# Design review: a minibinder against a grass glutathione transferase

Target, a glutathione transferase from Poaceae: MVDVWLEVENGHFSSAMSPIIFQTFVVPYFLGGKTDTKIVEENLEKLKTALDVYEARLSKFKYLAGDFVSLADISHVPAAYYLLGGPHASVLDAYPHVKAWIAEVLDRPSVKKVAQLMKMPSA

Starting binder, 69 residues: MSDLEFFFRPFAFGAERGNERLYRFALFHIVVIAELLGMMPEIEREFKRKFPGYEKEWDEILKEFESEQ

A model of the two together, with the target as the first chain:
């Protein structure tokens, strides 16, 4: 179960978040370009589709692989950090179990210690 | 891990274009991810295999990461 969730669902979440992160943070702050809002909007729709699946799962289990934390949860930290700290965090308002899960995982001491070293770009 | 490819992409994009600010920023995040997953040796090996001209930059960023913990 853990391996299936790690490979399949992490790929769906990460594949949607990667273009959003690139357009939101990399293009304007490192490339001097303008965010392509069409790319962001298309991938926000893909993200919401993935979050529908996550919300259903997390309404039944505390963590992705069951009622225990695993690498299936931890592997989501980089993308979740940028989602929660970026301009599209309000997407999570429709997904209360996902929102609570992200907050809980990011607040774990071992995760929090390392994840806080991830920096948001600034001009 | 197949999931690491999307984290390598901003590094590769910056490296291809000589954008040092971008590829160093991206590399620091790769090191953070490696620590989060408990896979530092594996990810270091894969990075250096894929980007052999950037081993010095990896070592520098890793030292920076270690000093900040």
């Amino acid at each position: 179960m853990v391996d299936v969730w790690l490979e399949v669902e992490n790929g769906h979440f990460s594949s949607a978040m990667s273009p959003i992160i690139f357009q939101t943070f990399v293009v304007p702050y490192f490339l001097g370009g303008k965010t392509d809002t069409k790319i962001v909007e298309e991938n926000l729709e893909k993200l919401k589709t993935a979050l529908d699946v996550y919300e259903a799962r997390l309404s039944k289990f505390k963590y992705l692989a069951g009622d225990f934390v695993s690498l299936a949860d931890i592997s989501h930290v980089p993308a979740a950090y940028y989602l929660l700290g970026g301009p599209h965090a309000s997407v999570l308002d429709a997904y209360p179990h996902v929102k609570a899960w992200i907050a809980e995982v990011l607040d774990r001491p071992s995760v929090k210690k390392v994840a806080q070293l991830m920096k948001m770009p600034s001009a | 891990m197949s999931d690491l490819e999307f984290f390598f992409r901003p590094f590769a994009f910056g490296a291809e274009r000589g954008n040092e600010r971008l590829y160093r920023f991206a590399l620091f995040h790769i090191v953070v991810i490696a620590e989060l997953l408990g896979m530092m040796p594996e990810i270091e090996r894969e990075f250096k295999r894929k980007f052999p001209g950037y081993e010095k930059e990896w070592d520098e960023i890793l030292k920076e990461f270690e000093s900040e913990q």

The site was largely helical and hydrophobic. Binder helix 1 lay against target Ser18, Phe22 and Leu31. Helix 2 ran from target Val26 and Phe30, past Tyr82 and Pro78, to Ser75, also meeting Val114, Leu117 and Met118. Helix 4 reached target Leu117 and Lys119.

All complexes were modelled and all binding outcomes predicted from them, with nothing measured. Edits refer to binder positions, and each mutant was compared with the baseline, the best design up to that point.

1. Here S67R was examined, at a helix 4 serine with no steady target contact. Binding was predicted to be enhanced, and the mutant became the baseline. Arg67 made no lasting contact either, so the interface did not explain the gain.

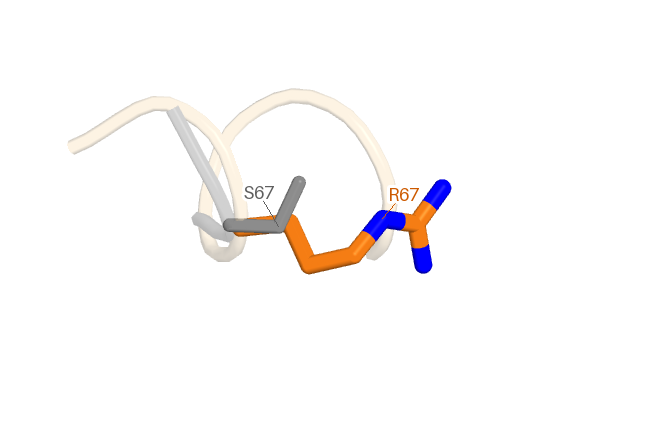
S67R, with no target residue near enough to draw; close-ups show old side chains in gray, new ones in orange and target residues in blue. Only one of the repeated predictions is pictured each time, with dashes for its possible hydrogen bonds; the discussion ignores those that don't recur across predictions.

2. F7K replaced a helix 1 phenylalanine that rested against target Tyr82. Predicted binding strength was lower than for the baseline, and the edit was dropped. Lys7 found no stable partner, suggesting that a flexible, charged chain was a poor substitute for the ring's hydrophobic packing.

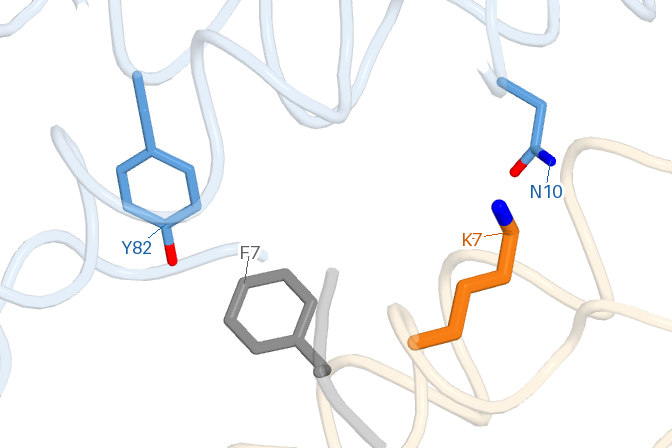
F7K, with target Asn10 and Tyr82.

3. L37I altered a helix 2 leucine lying against target Ile74 and Ser75. It seemed to diminish computed affinity greatly, and leucine stayed. Ile37 kept Ile74 but lost Ser75, while binder Val32 gained target Val114. Isoleucine branches closer to the backbone, which probably suited this spot less well despite similar hydrophobicity.

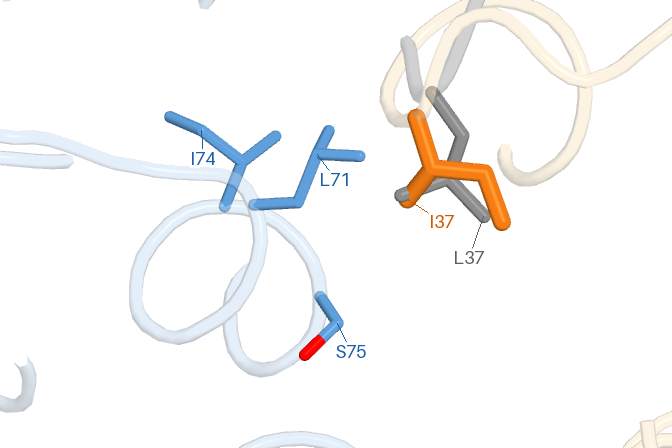
L37I, with target Leu71, Ile74 and Ser75.

4. K50R was examined in helix 3, where the lysine had no regular contact with the target. Predicted binding was essentially unaffected, and the baseline stood. Arginine preserved the charge and likewise stayed off the interface.

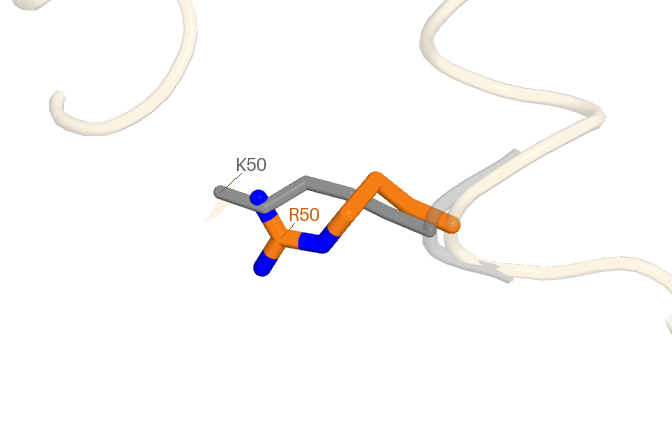
K50R, with no target residue close enough to show.

5. D3K reversed the charge of a helix 1 aspartate that grazed target Asn10, Ser14 and Ser75. Modelled binding strength seemed level with the baseline, so Asp3 remained. Lys3 formed a salt bridge with target Glu9 and hydrogen bonds to Ser14 and the Ser75 backbone, and binder Val32 met target Val114. The cost of stripping water from the polar groups may have offset the new bonds.

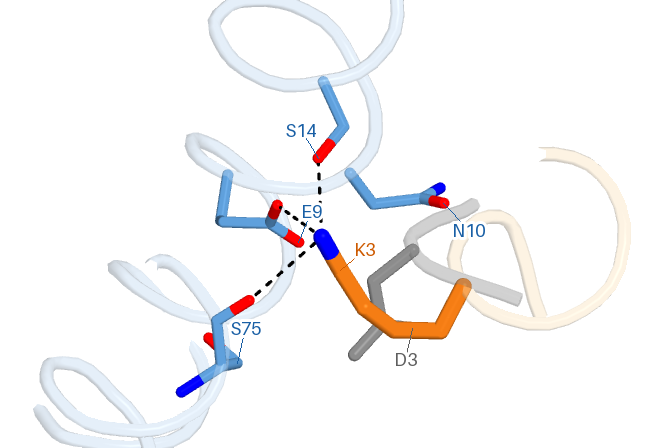
D3K, with target Glu9, Asn10, Ser14 and Ser75.

6. R21K changed a helix 2 arginine that leaned on target Phe30 and hydrogen-bonded to the Tyr29 backbone. It seemed to leave predicted affinity intact and was not adopted. Lys21 held Phe30 without the hydrogen bond, and binder Asp3 settled against target Ser75. That bond therefore appeared dispensable.

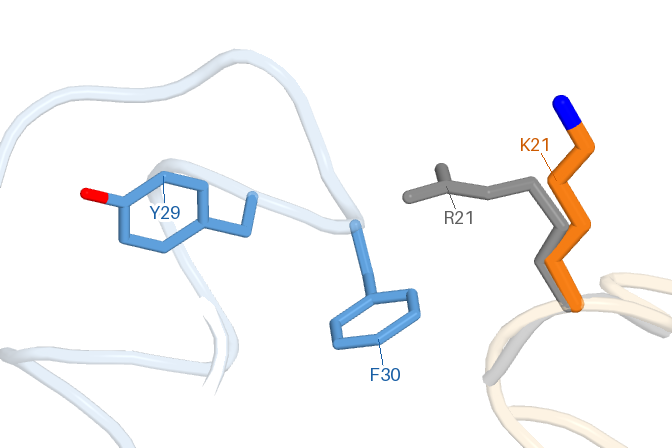
R21K, with target Tyr29 and Phe30.

7. Here E44K+K50Q+L62Y was examined, at positions in helices 3 and 4 without steady target contacts. Computed binding was enhanced, and all three edits entered the baseline. None of the new residues engaged the target, though binder Val32 gained target Val114. That contact had also appeared in mutants that did not improve, so the gain was unexplained, and no single edit could be credited.

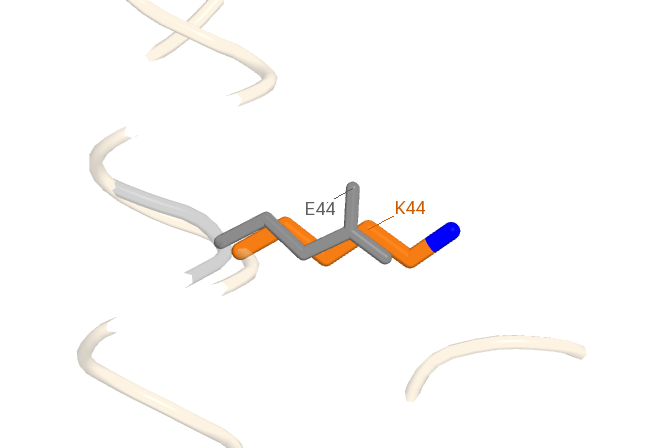
E44K, with no target residue within drawing range.

8. P10L replaced a helix 1 proline that only brushed target Phe22. Predicted binding strength was far higher than for the baseline, and the edit was carried forward. Leu10 nestled against target Phe22 and Val26. Binder Met1 gained hydrogen bonds to target Asn10 and Ser15, as did binder Ser2 to Asn10, while binder Phe6, Phe7 and Leu37 lost target Ala79, Tyr82 and Ile74, respectively. Leucine probably covered the hydrophobic patch better, and restoring the backbone NH that proline lacks may have regularized the helix.

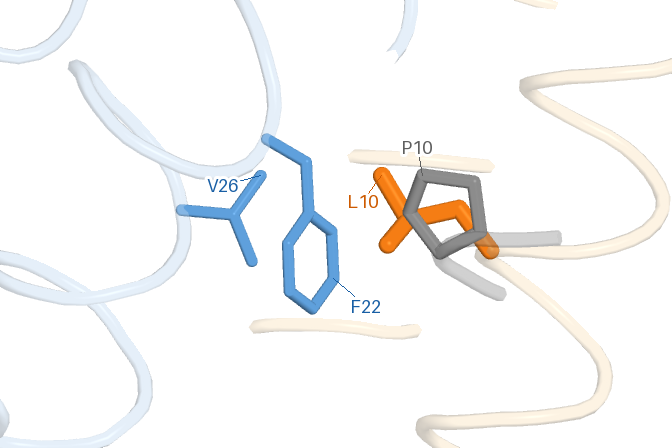
P10L, with target Phe22 and Val26.

9. L27A+K44E+K63E changed residues in helices 2, 3 and 4, none in sustained contact with the target. It seemed to leave modelled affinity intact and was set aside. The replacements also lacked target partners, which may be why the lost bulk and reversed charges were tolerated.

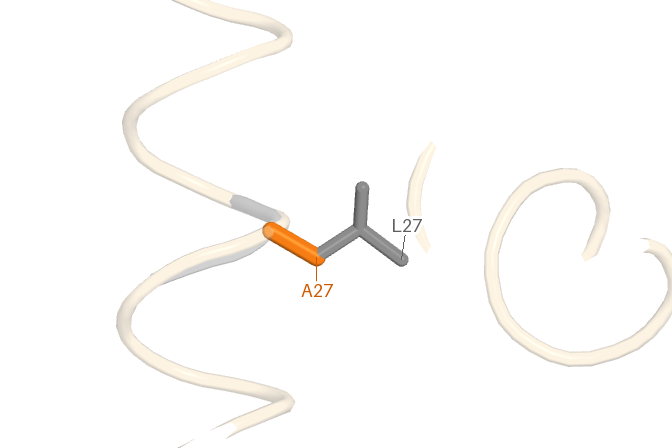
L27A, with no target residue near enough to draw.

10. Next, N19Y+L22I+F25I was examined. The binder's loop residue Asn19 had hydrogen-bonded to the target Phe30 backbone; in helix 2, Leu22 had touched target Val26 and Phe30, and Phe25 had touched target Phe30 and Pro121. Predicted binding was greatly diminished, and the edits were discarded. Tyr19 traded its bond for packing against target Leu31, Ile22 exchanged Val26 for Leu31, and Ile25 lost Pro121. Binder Arg21, Leu36 and Glu68 lost their links to target Tyr29, Pro78 and Lys119, respectively, although binder Phe7 reached target Met120. The fit around Phe30 was probably disturbed, but the edits' effects could not be separated.

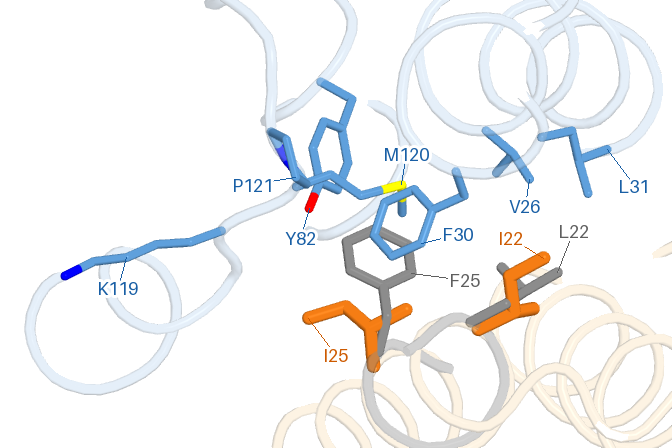
L22I+F25I, with target Val26, Phe30, Leu31, Tyr82, Lys119, Met120 and Pro121.

11. E68L removed a helix 4 glutamate that formed a salt bridge with target Lys119. Computed binding strength seemed level with the baseline, which was retained. Leu68 merely skimmed target Leu117. So near the chain end, the bridge was probably exposed and worth little.

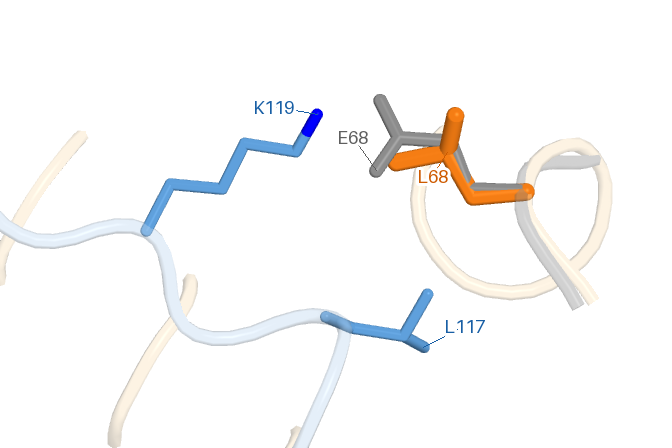
E68L, with target Leu117 and Lys119.

12. D3S replaced an aspartate that by then sat near the like charge of target Glu9, touched Pro78 and Ala79, and hydrogen-bonded to Ser14 and the Ala79 backbone. It seemed to leave expected affinity intact and was not kept. Ser3 held Pro78 and bonded to Ser14 through both backbone and side chain, while binder Ser2 packed against target Asn10. Relief of repulsion may have balanced the loss of Ala79, or, given the D3K result, this side chain simply mattered little.

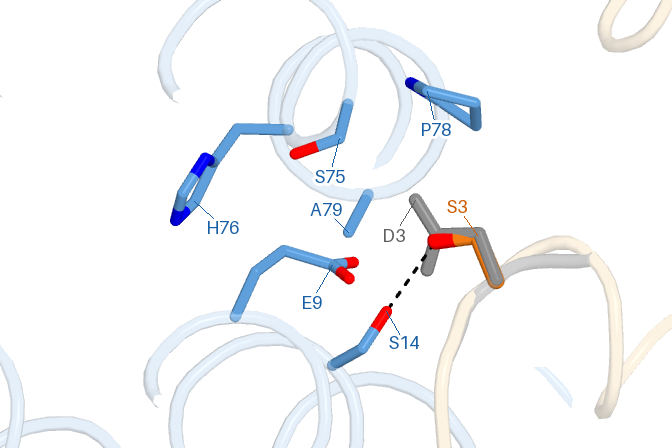
D3S, with target Glu9, Ser14, Ser75, His76, Pro78 and Ala79.

13. Here E55A was examined, at a helix 4 glutamate without a stable target partner. Modelled binding was about unchanged, and the baseline stood. Alanine, which suits helices, was equally uninvolved at the interface.

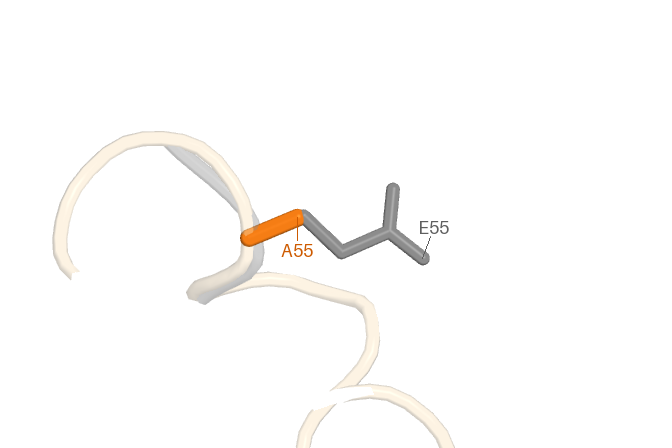
E55A, with no target residue close enough to show.

14. K44E+R67S+E68L reverted two binder residues that lay off the interface and removed the glutamate paired with target Lys119. Predicted binding strength seemed level with the baseline, and the set was not adopted. Leu68 rested on target Leu117, while Glu44 and Ser67 made no steady contact. Lys44 and Arg67 thus seemed unnecessary in this background, unless the new packing masked their loss.

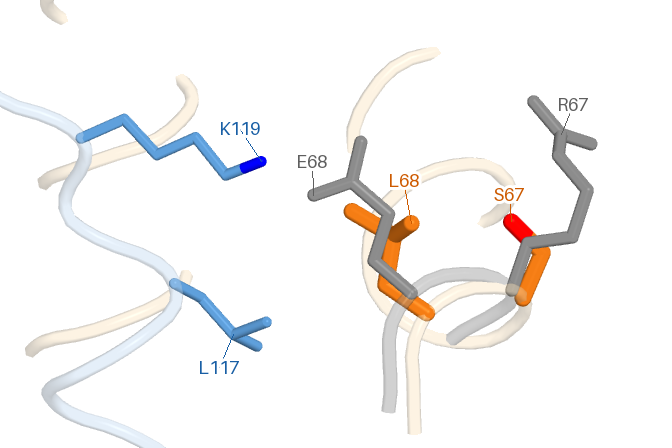
R67S+E68L, with target Leu117 and Lys119.

15. K63E, alone this time, reversed a helix 4 charge that had no lasting target contact. It seemed to leave computed affinity intact, and Lys63 stayed. Glu63 did not engage the target either, consistent with mutant 9.

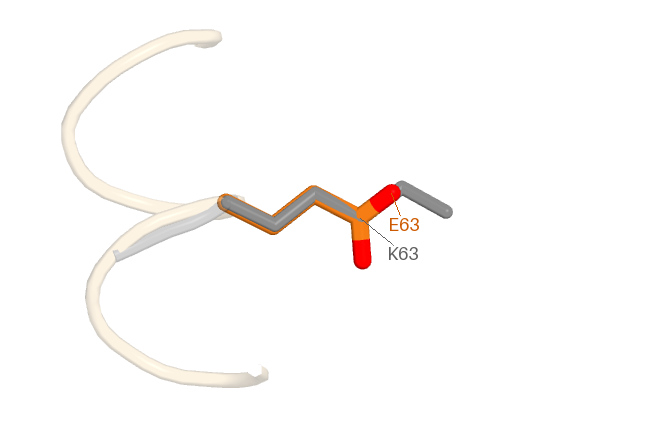
K63E, with no target residue within drawing range.

16. F6L+I33L+F65I was examined across helices 1, 2 and 4. Binder Phe6 had covered target Ser18, Ile21 and Phe22, while binder Ile33 and Phe65 had met target Pro78 and Leu117, respectively. Binding was predicted to be sharply diminished, and the baseline was kept. Leu6 lost Phe22, Leu33 retained Pro78, and Ile65 scarcely reached Leu117. Binder Met1 and Ser2 lost their bonds to target Asn10. Binder Phe28 and Glu68 gained target Met118 and Leu117, and binder Asp3 no longer sat by target Glu9, without making up the difference. Losing the broad aromatic surfaces was a plausible cause, though no edit was isolated.

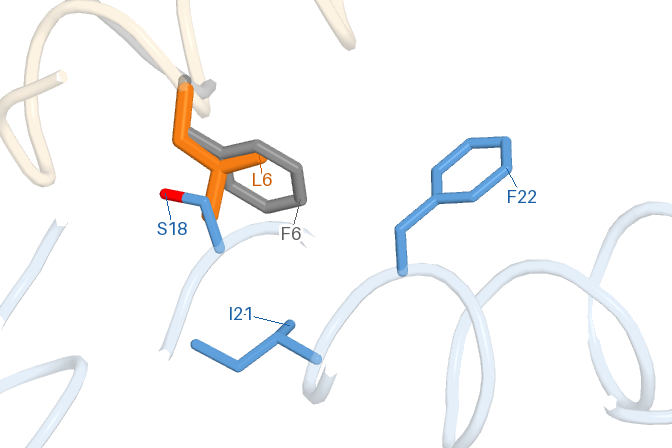
F6L, with target Ser18, Ile21 and Phe22.

17. F6L+L22D+F25Y changed binder Phe6, which touched target Ser18, Ile21 and Phe22, and binder Leu22 and Phe25, which together covered target Val26, Phe30 and Pro121. It seemed to diminish predicted affinity severely and was rejected. The mutant could not be placed reliably on the target, so its contacts were unknown. Putting a charged aspartate into a hydrophobic patch was a likely cause, but either other edit could have contributed.

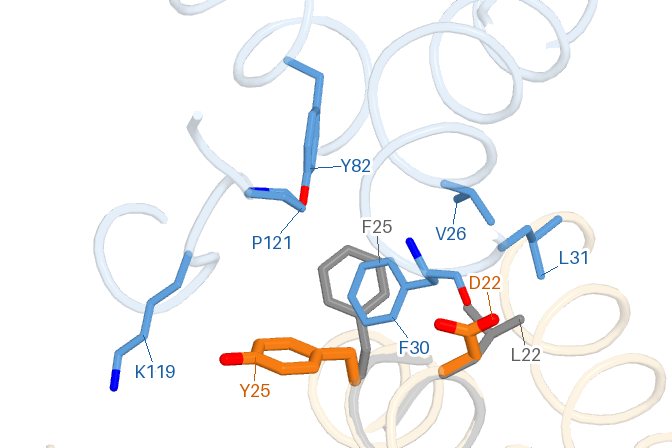
L22D+F25Y laid onto the earlier design's pose, with target Val26, Phe30, Leu31, Tyr82, Lys119 and Pro121.

The best design was mutant 8, carrying P10L+E44K+K50Q+L62Y+S67R. It had a confidently modelled interface and was predicted to bind far better than the start.

Final sequence: MSDLEFFFRLFAFGAERGNERLYRFALFHIVVIAELLGMMPEIKREFKRQFPGYEKEWDEIYKEFEREQ

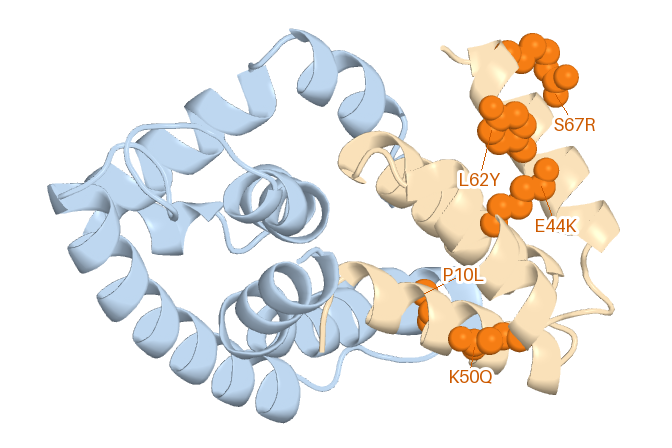
The whole final complex, with the target in pale blue, the binder in pale orange and side chains that differ from the start as orange spheres.

The predictions favored hydrophobic coverage of target Phe22, Val26 and Phe30, most clearly through leucine rather than proline at binder position 10. Single edits also supported keeping binder Leu37 over isoleucine and Phe7 over lysine, though both tests preceded the contact shifts that came with P10L. Combined edits argued, less specifically, for aromatic rings at binder positions 6, 25 and 65, leucine at 22, isoleucine at 33 and a hydrogen-bonding asparagine at 19. Binder Phe13, Phe28, His29, Val32, Glu35 and Leu36 also carried the interface but were never varied.

Polar contacts at binder positions 3, 21 and 68 could be changed with little predicted effect, as could most tested positions off the interface. The changes to avoid, on these predictions, were adding charge to the hydrophobic face, shrinking its aromatic side chains in combination, and introducing branching next to the backbone at position 37.